# A nanobody against a helical face of an HxlR family regulator

This site asks a binder to cover a nonpolar patch between helices while also dealing with the acidic side chains next to it, which are costly to take out of water without a polar partner. The target is an HxlR family transcriptional regulator from Bacteroidota, possibly just one domain of it, and the binder is a nanobody. All structures and binding effects here are predicted by computation, and none is measured.

Target sequence: MKLEDNLVLSDQCVEQILAIKDTMELITGKWKILIVVTLLLNGTMRFMELKKALNGIASKKLSKDLQDLEINKLINRKVVKSKPITVEYSITEHGRSLDNLIAELMDWGLNHRKKIIKS

Starting nanobody: QVQLVESGGGLVQAGGSLRLSCAASGRTSRIIGMGWFRQAQGKEREFVATIRLIDGIIYYTNSVKGRFTISRDDATNTVYLQMNSLKPEDTAIYYCAATTSFYDSPLQEPSDADYWGQGTQVTVSS

Folding the sequences together gives this model.
């Protein structure tokens, strides 16, 4: 929606605001950010290593979130020839670009909590 | 913006000990990894000891293992390097370093650091 002529949001401004929505959809939920951070910290991990690191995540949920992250090019999935066959996950270059964003969200959240909590 | 201030350097005889301190201030909640590098005269700055603050994992370069201990005090946002059994080859300017990156948080290369202290001289005489 456009305002009056002197305070109108441009098409570029609207598109930039919609890009925020796209970002939120990628990282929203309990587990997707934690998966990304875990891979950023630890490098390549197998499914059961991720499940253990993410304490309490159900296998079906982990599989679903990994699939979403892979479809969005944020992680790589590699089938490893072994007995039994295993799957490895790693962060992509595109996924590594989330590092600073997640750290800024963490910092803001910690300071926000301090501001609203009477200590 | 993060500021790092080192202290504790000085002159010591071989076999002696020093304790370095690095106090962090500013946006300290952004720090993911922190630790120590050193630069000897005419050499490149090299990794000594670092700690990944988010999960407590510690890294040491091989030449200091068993002699140096890195530790932290979360209440004061301070990281310490206890240097024991010092050798003349430990002589260097010691720099505190910090990274705000999860990926770079092992902090084992100078390029991994986002912030540096001013450095403190450690001189070990024979």

Numbering is sequential along each chain and follows no antibody scheme. At the start, the nanobody's CDR1 faces target E104 and D107, CDR2 meets target L41 and N42, and CDR3 lies across the nonpolar patch and target D99. Each candidate is built on and compared with the working design, the best one so far.

## CDR1 and the aromatic pair of CDR3

The first candidate, S29->A/Y103->F, comes out far behind the starting design in the prediction. Each change removes a hydroxyl: S29 in CDR1 hydrogen-bonds to target D107, and Y103 in CDR3 hydrogen-bonds to target R96 while resting against it and target L40. Losing those bonds may matter, but the candidate cannot be placed reliably on the target, so its new contacts are unknown.

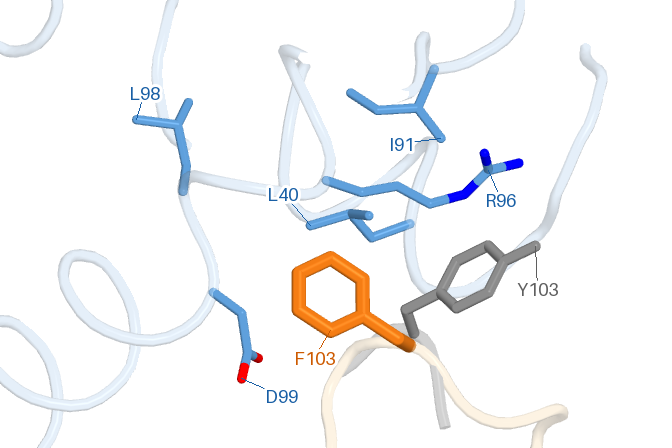
Y103->F near target L40, I91, R96 and D99, with the old side chain gray, the new one orange and target residues blue. Here and below, any dashes link polar atoms that lie close in one sampled model; the text counts only contacts that most of the models share.

R30->N/Y103->F underperforms heavily in silico. In the working design, R30 of CDR1 stretches along target A103, E104 and D107, with a hydrogen bond to target N100 and a salt bridge to target E104. Asparagine has neither that reach nor that charge. Again there is no dependable pose, and although Y103->F appears in both candidates, its own effect is not isolated.

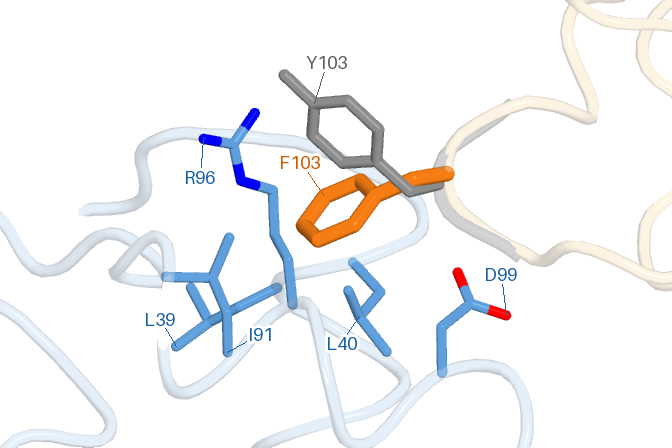
Y103->F overlaid on the earlier design's pose, beside target L40, I91, R96 and D99.

With T100->S/F102->Y, both in CDR3, the prediction puts the candidate far behind. The nanobody's T100 only grazes target D99 and A103, whereas its F102 nestles among target V37, L40, L41, D99, I102 and A103. A tyrosine hydroxyl might be hard to satisfy in this mostly nonpolar pocket, though no trustworthy complex emerges to show it.

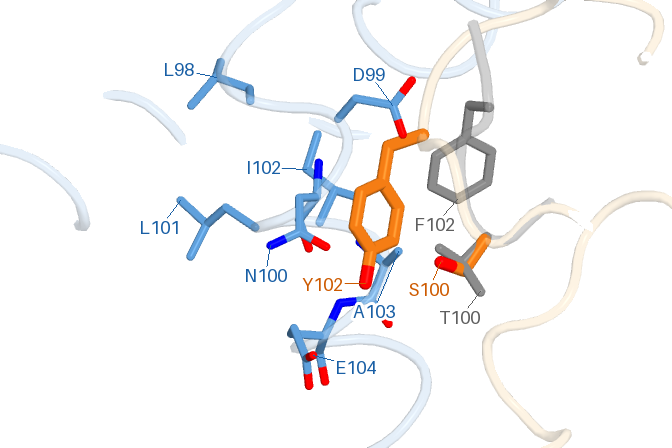
T100->S/F102->Y superposed on the earlier design's pose, with target D99, N100, I102 and A103.

R30->V/I54->M also underperforms by a wide margin in silico. Valine cannot replace the arginine's bonds to target N100 and E104. In CDR2, the isoleucine that leans on target L41 becomes a longer, more flexible side chain. The binding mode is unresolved, and either change could contribute.

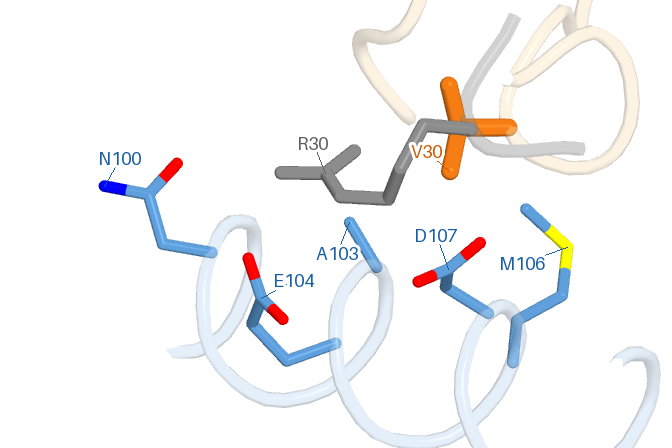
R30->V beside target N100, A103, E104, M106 and D107.

The CDR3 pair F102->M/S105->F comes out far behind in the prediction. Methionine is hydrophobic but lacks the flat ring that occupies the pocket, while phenylalanine adds bulk where S105 just brushes target L41. Poor shape matching is plausible at either position, but the model settles on no clear arrangement.

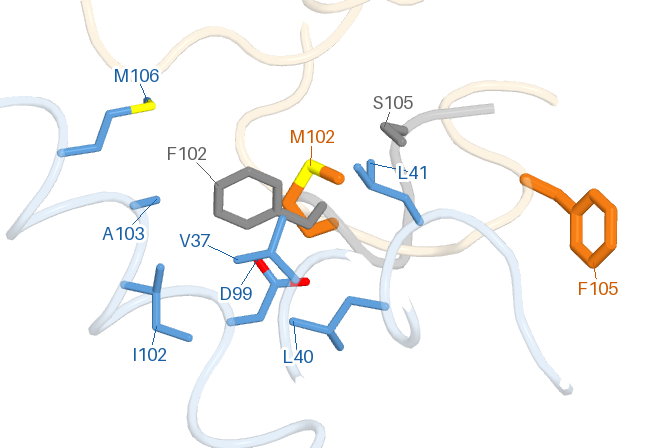
F102->M/S105->F laid onto the earlier design's pose, among target V37, L40, L41, I102 and M106.

In silico, S29->A/R30->L greatly underperforms the working design. These nonpolar side chains cannot make the serine's hydrogen bond to target D107 or the arginine's bonds to target N100 and E104. That suggests this stretch of helix prefers polar partners, although the candidate's placement is too uncertain to inspect. The starting sequence remains the working design.

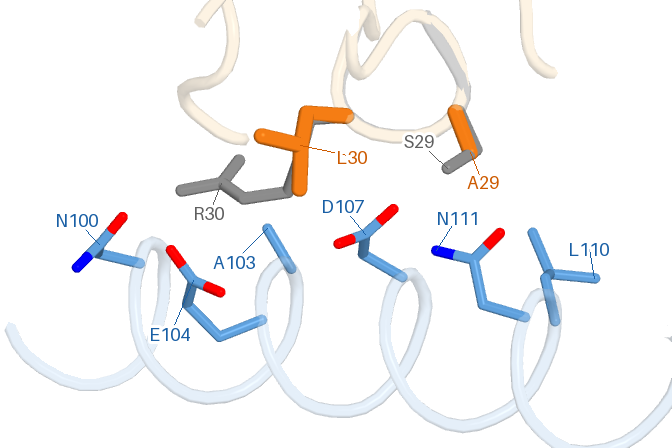
S29->A/R30->L on the earlier design's pose, facing target N100, E104, D107 and L110.

## Loop positions outside the contact surface

G33->S/D112->E comes out ahead in the prediction. Neither position 33 in CDR1 nor position 112 in CDR3 touches the target consistently, before or after, so contacts do not explain the gain. Serine restricts the backbone more than glycine, and glutamate holds the same charge farther out, so an effect on loop shape is possible. Both changes enter the working design.

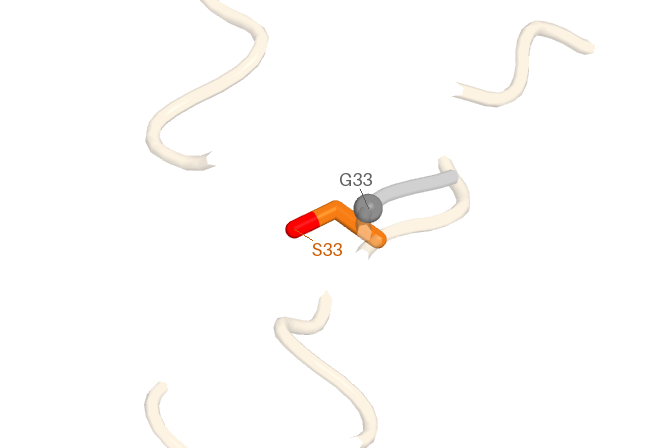
G33->S, with no target residue near enough to be drawn.

D104->Y/P106->K outperforms that new working design in silico, and both changes are carried forward. These CDR3 positions likewise make no lasting contact with the target in either form. Elsewhere, the nanobody's R52 regains a hydrogen bond to target N42 that the starting model also has. Removing an acid and adding a lysine may suit the nearby acidic helix, or replacing proline may let the loop settle differently; the pair does not separate these possibilities.

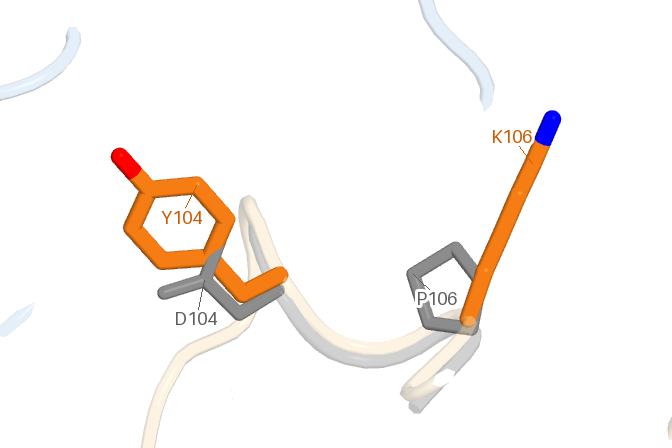
D104->Y/P106->K, with no target residue within drawing distance.

## The CDR3 pocket and its rim

The prediction leaves S101->K/F102->Y far behind. The nanobody's S101 hydrogen-bonds to target D99, while lysine lies against that residue and bonds to target N100 instead. Tyrosine stays in the pocket and keeps the backbone hydrogen bond to target D99, but loses the packing against target A103 and M106 that F102 has in the working design.

CDR1 is affected too. R30 gains a salt bridge to target D107 but gives up its bond to target N100 and its packing against target E104, and the nanobody's I32 loses touch with target M106. The larger side chains seem to disturb the fit across both loops.

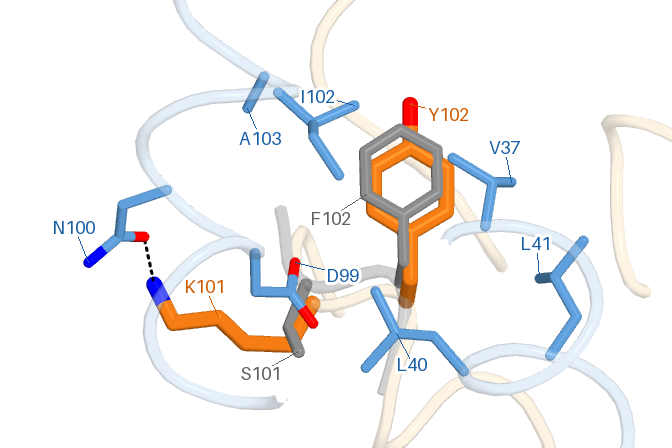
S101->K/F102->Y among target V37, L40, L41, D99, N100 and A103.

L53->Y/Y103->E underperforms in silico. Position 53 in CDR2 has no persistent target contact as either residue. Y103 in the working design now rests against target L40, I91 and R96, without its initial hydrogen bond to that arginine. Glutamate keeps the backbone bond to target D99 and forms a salt bridge with target R96, but it leaves target L40 and I91 and brings negative charge close to target D99. The ion pair may not repay those costs.

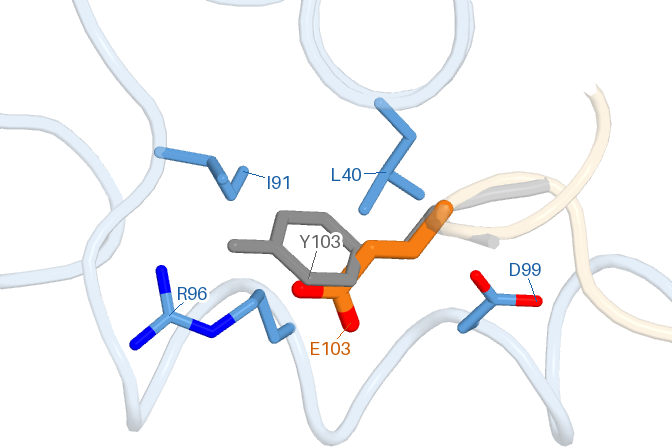
Y103->E with target L40, I91, R96 and D99.

T100->V/Y103->D comes out behind in the prediction as well. Valine skims target D99 and A103 much as threonine does. Aspartate forms a salt bridge with target R96 and retains both the contact with target L40 and the backbone bond to target D99, but does not reach target I91. Both acids at position 103 lose that contact, which suggests that a broad ring serves this rim better than a negative charge, though each comes with a second change.

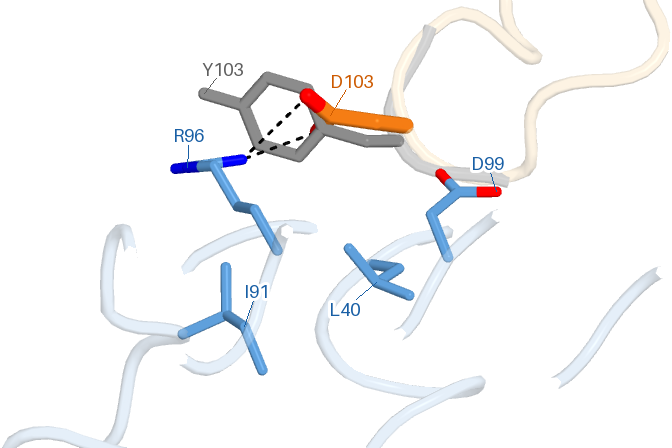
Y103->D next to target L40, I91, R96 and D99.

## The acidic helix and the patch beside it

R30->W/T100->F underperforms severely in silico. Tryptophan still lies against target E104 and D107, but the salt bridge, the hydrogen bond to target N100 and the packing against target A103 are gone. Phenylalanine at position 100 makes only glancing contact with target D99 and N100. Aromatic bulk appears to be a poor substitute for arginine's charged, hydrogen-bonding tip.

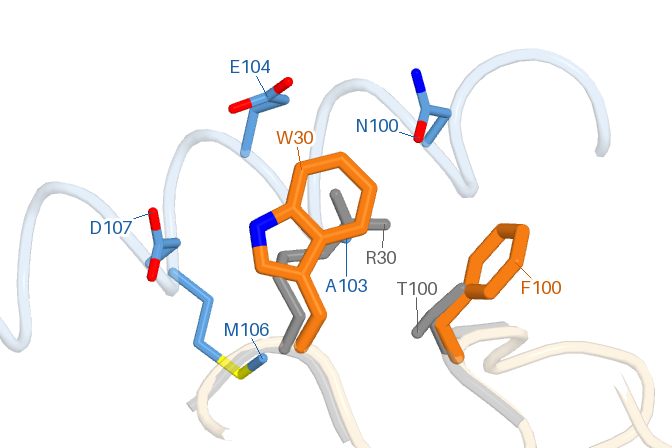
R30->W/T100->F alongside target N100, A103, E104, M106 and D107.

For R27->N/S101->R, the prediction is again far behind the working design. R27 in CDR1 forms salt bridges with target E104 and D107, whereas asparagine scarcely reaches the latter. Arginine at position 101 could in principle pair with target D99, yet it hardly touches it, and the serine's hydrogen bond is lost. As with lysine, a complementary charge seems of little use when the side chain is too long for the spot.

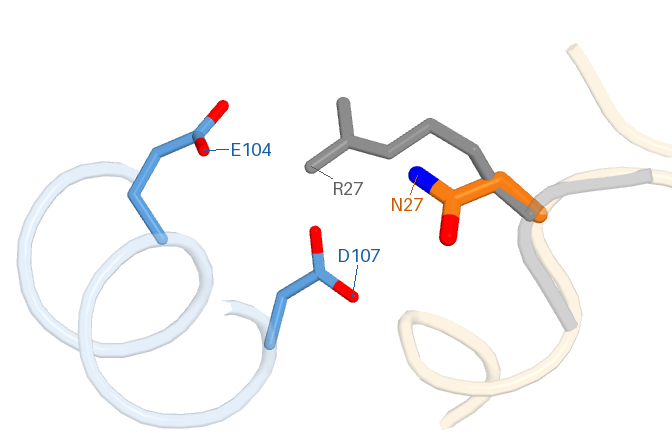
R27->N opposite target E104 and D107.

I54->L/S101->D strongly underperforms in silico. Leucine preserves the CDR2 contact with target L41, while aspartate replaces the hydrogen bond to target D99 with a close approach of like charges. That repulsion is the likelier cause, although the leucine is not tested alone. Lysine, arginine and aspartate at position 101 all lose the bond that serine makes.

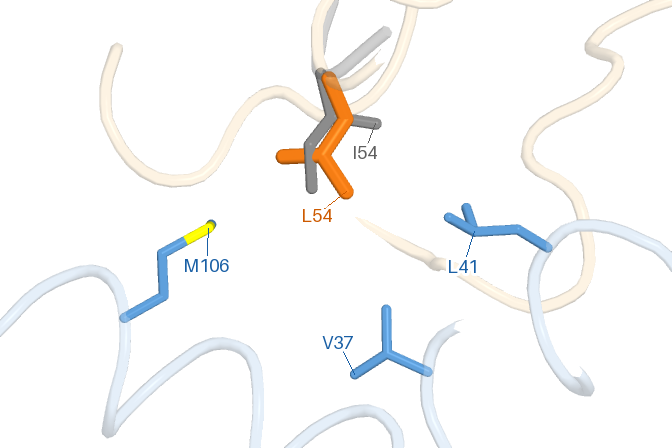
I54->L near target V37, L41 and M106.

Y103->R/S105->K comes out far behind in the prediction. It puts a positive charge where the tyrosine meets target L40, I91 and R96, and another where serine lightly touches target L41. Repulsion from target R96 and lost ring packing are reasonable guesses, but there is no reliable pose to check them against.

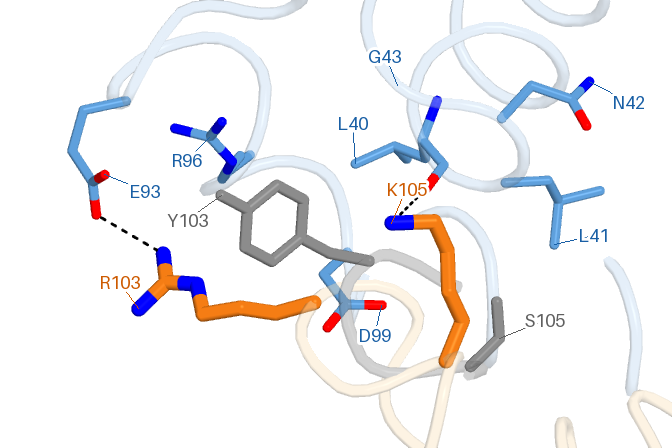
Y103->R/S105->K with target L40, L41, N42, E93, R96 and D99.

R30->N/T100->V underperforms by a large margin in silico. Asparagine merely grazes target A103, M106 and D107, without the arginine's bonds to target N100 and E104, and the nanobody's I32 no longer rests on target M106. Valine's marginal contacts match threonine's, so the loss of R30 is the more probable cause. That reading fits every candidate replacing it, whether with asparagine, valine, leucine or tryptophan.

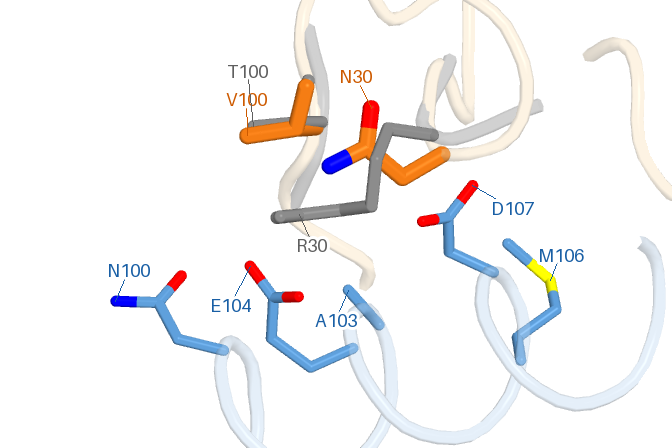
R30->N/T100->V against target N100, A103, E104, M106 and D107.

## The whole interface

The best design overall carries G33->S/D104->Y/P106->K/D112->E. It comes out far ahead of the start in the prediction, and its interface is modelled with moderate confidence.

Final nanobody: QVQLVESGGGLVQAGGSLRLSCAASGRTSRIISMGWFRQAQGKEREFVATIRLIDGIIYYTNSVKGRFTISRDDATNTVYLQMNSLKPEDTAIYYCAATTSFYYSKLQEPSEADYWGQGTQVTVSS

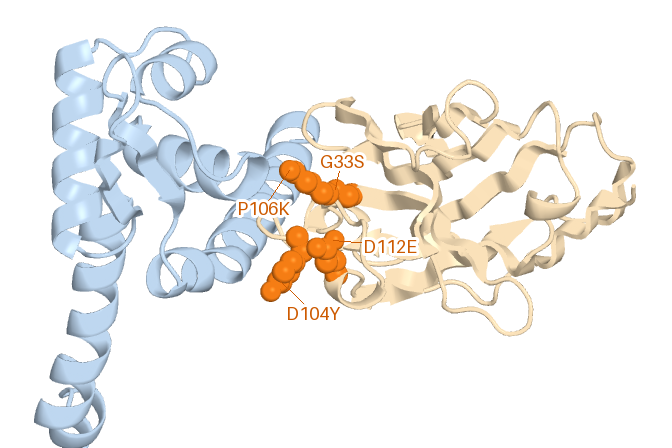
The whole final complex, with the target pale blue, the nanobody pale orange and the side chains that differ from the start as orange spheres.

Along the acidic helix, the predictions favor long cationic side chains: R27 and R30 in the nanobody, facing target E104 and D107, with S29 hydrogen-bonding beside them. In CDR3 they favor a small hydrogen-bond donor at position 101 for target D99, phenylalanine at 102 for the nonpolar pocket, and tyrosine at 103 across target L40, I91 and R96. The nanobody's I32 and I54 add nonpolar contact with target M106 and L41 respectively, and its R52 bonds to target N42 and the backbone of target L41.

Because the changes come in pairs, these preferences are inferences. The predictions argue against stripping polar groups from CDR1, replacing F102, or putting a charge of either sign at nanobody position 101 or 103. The changes they reward leave the contacting side chains intact and fall at loop positions outside the contact surface.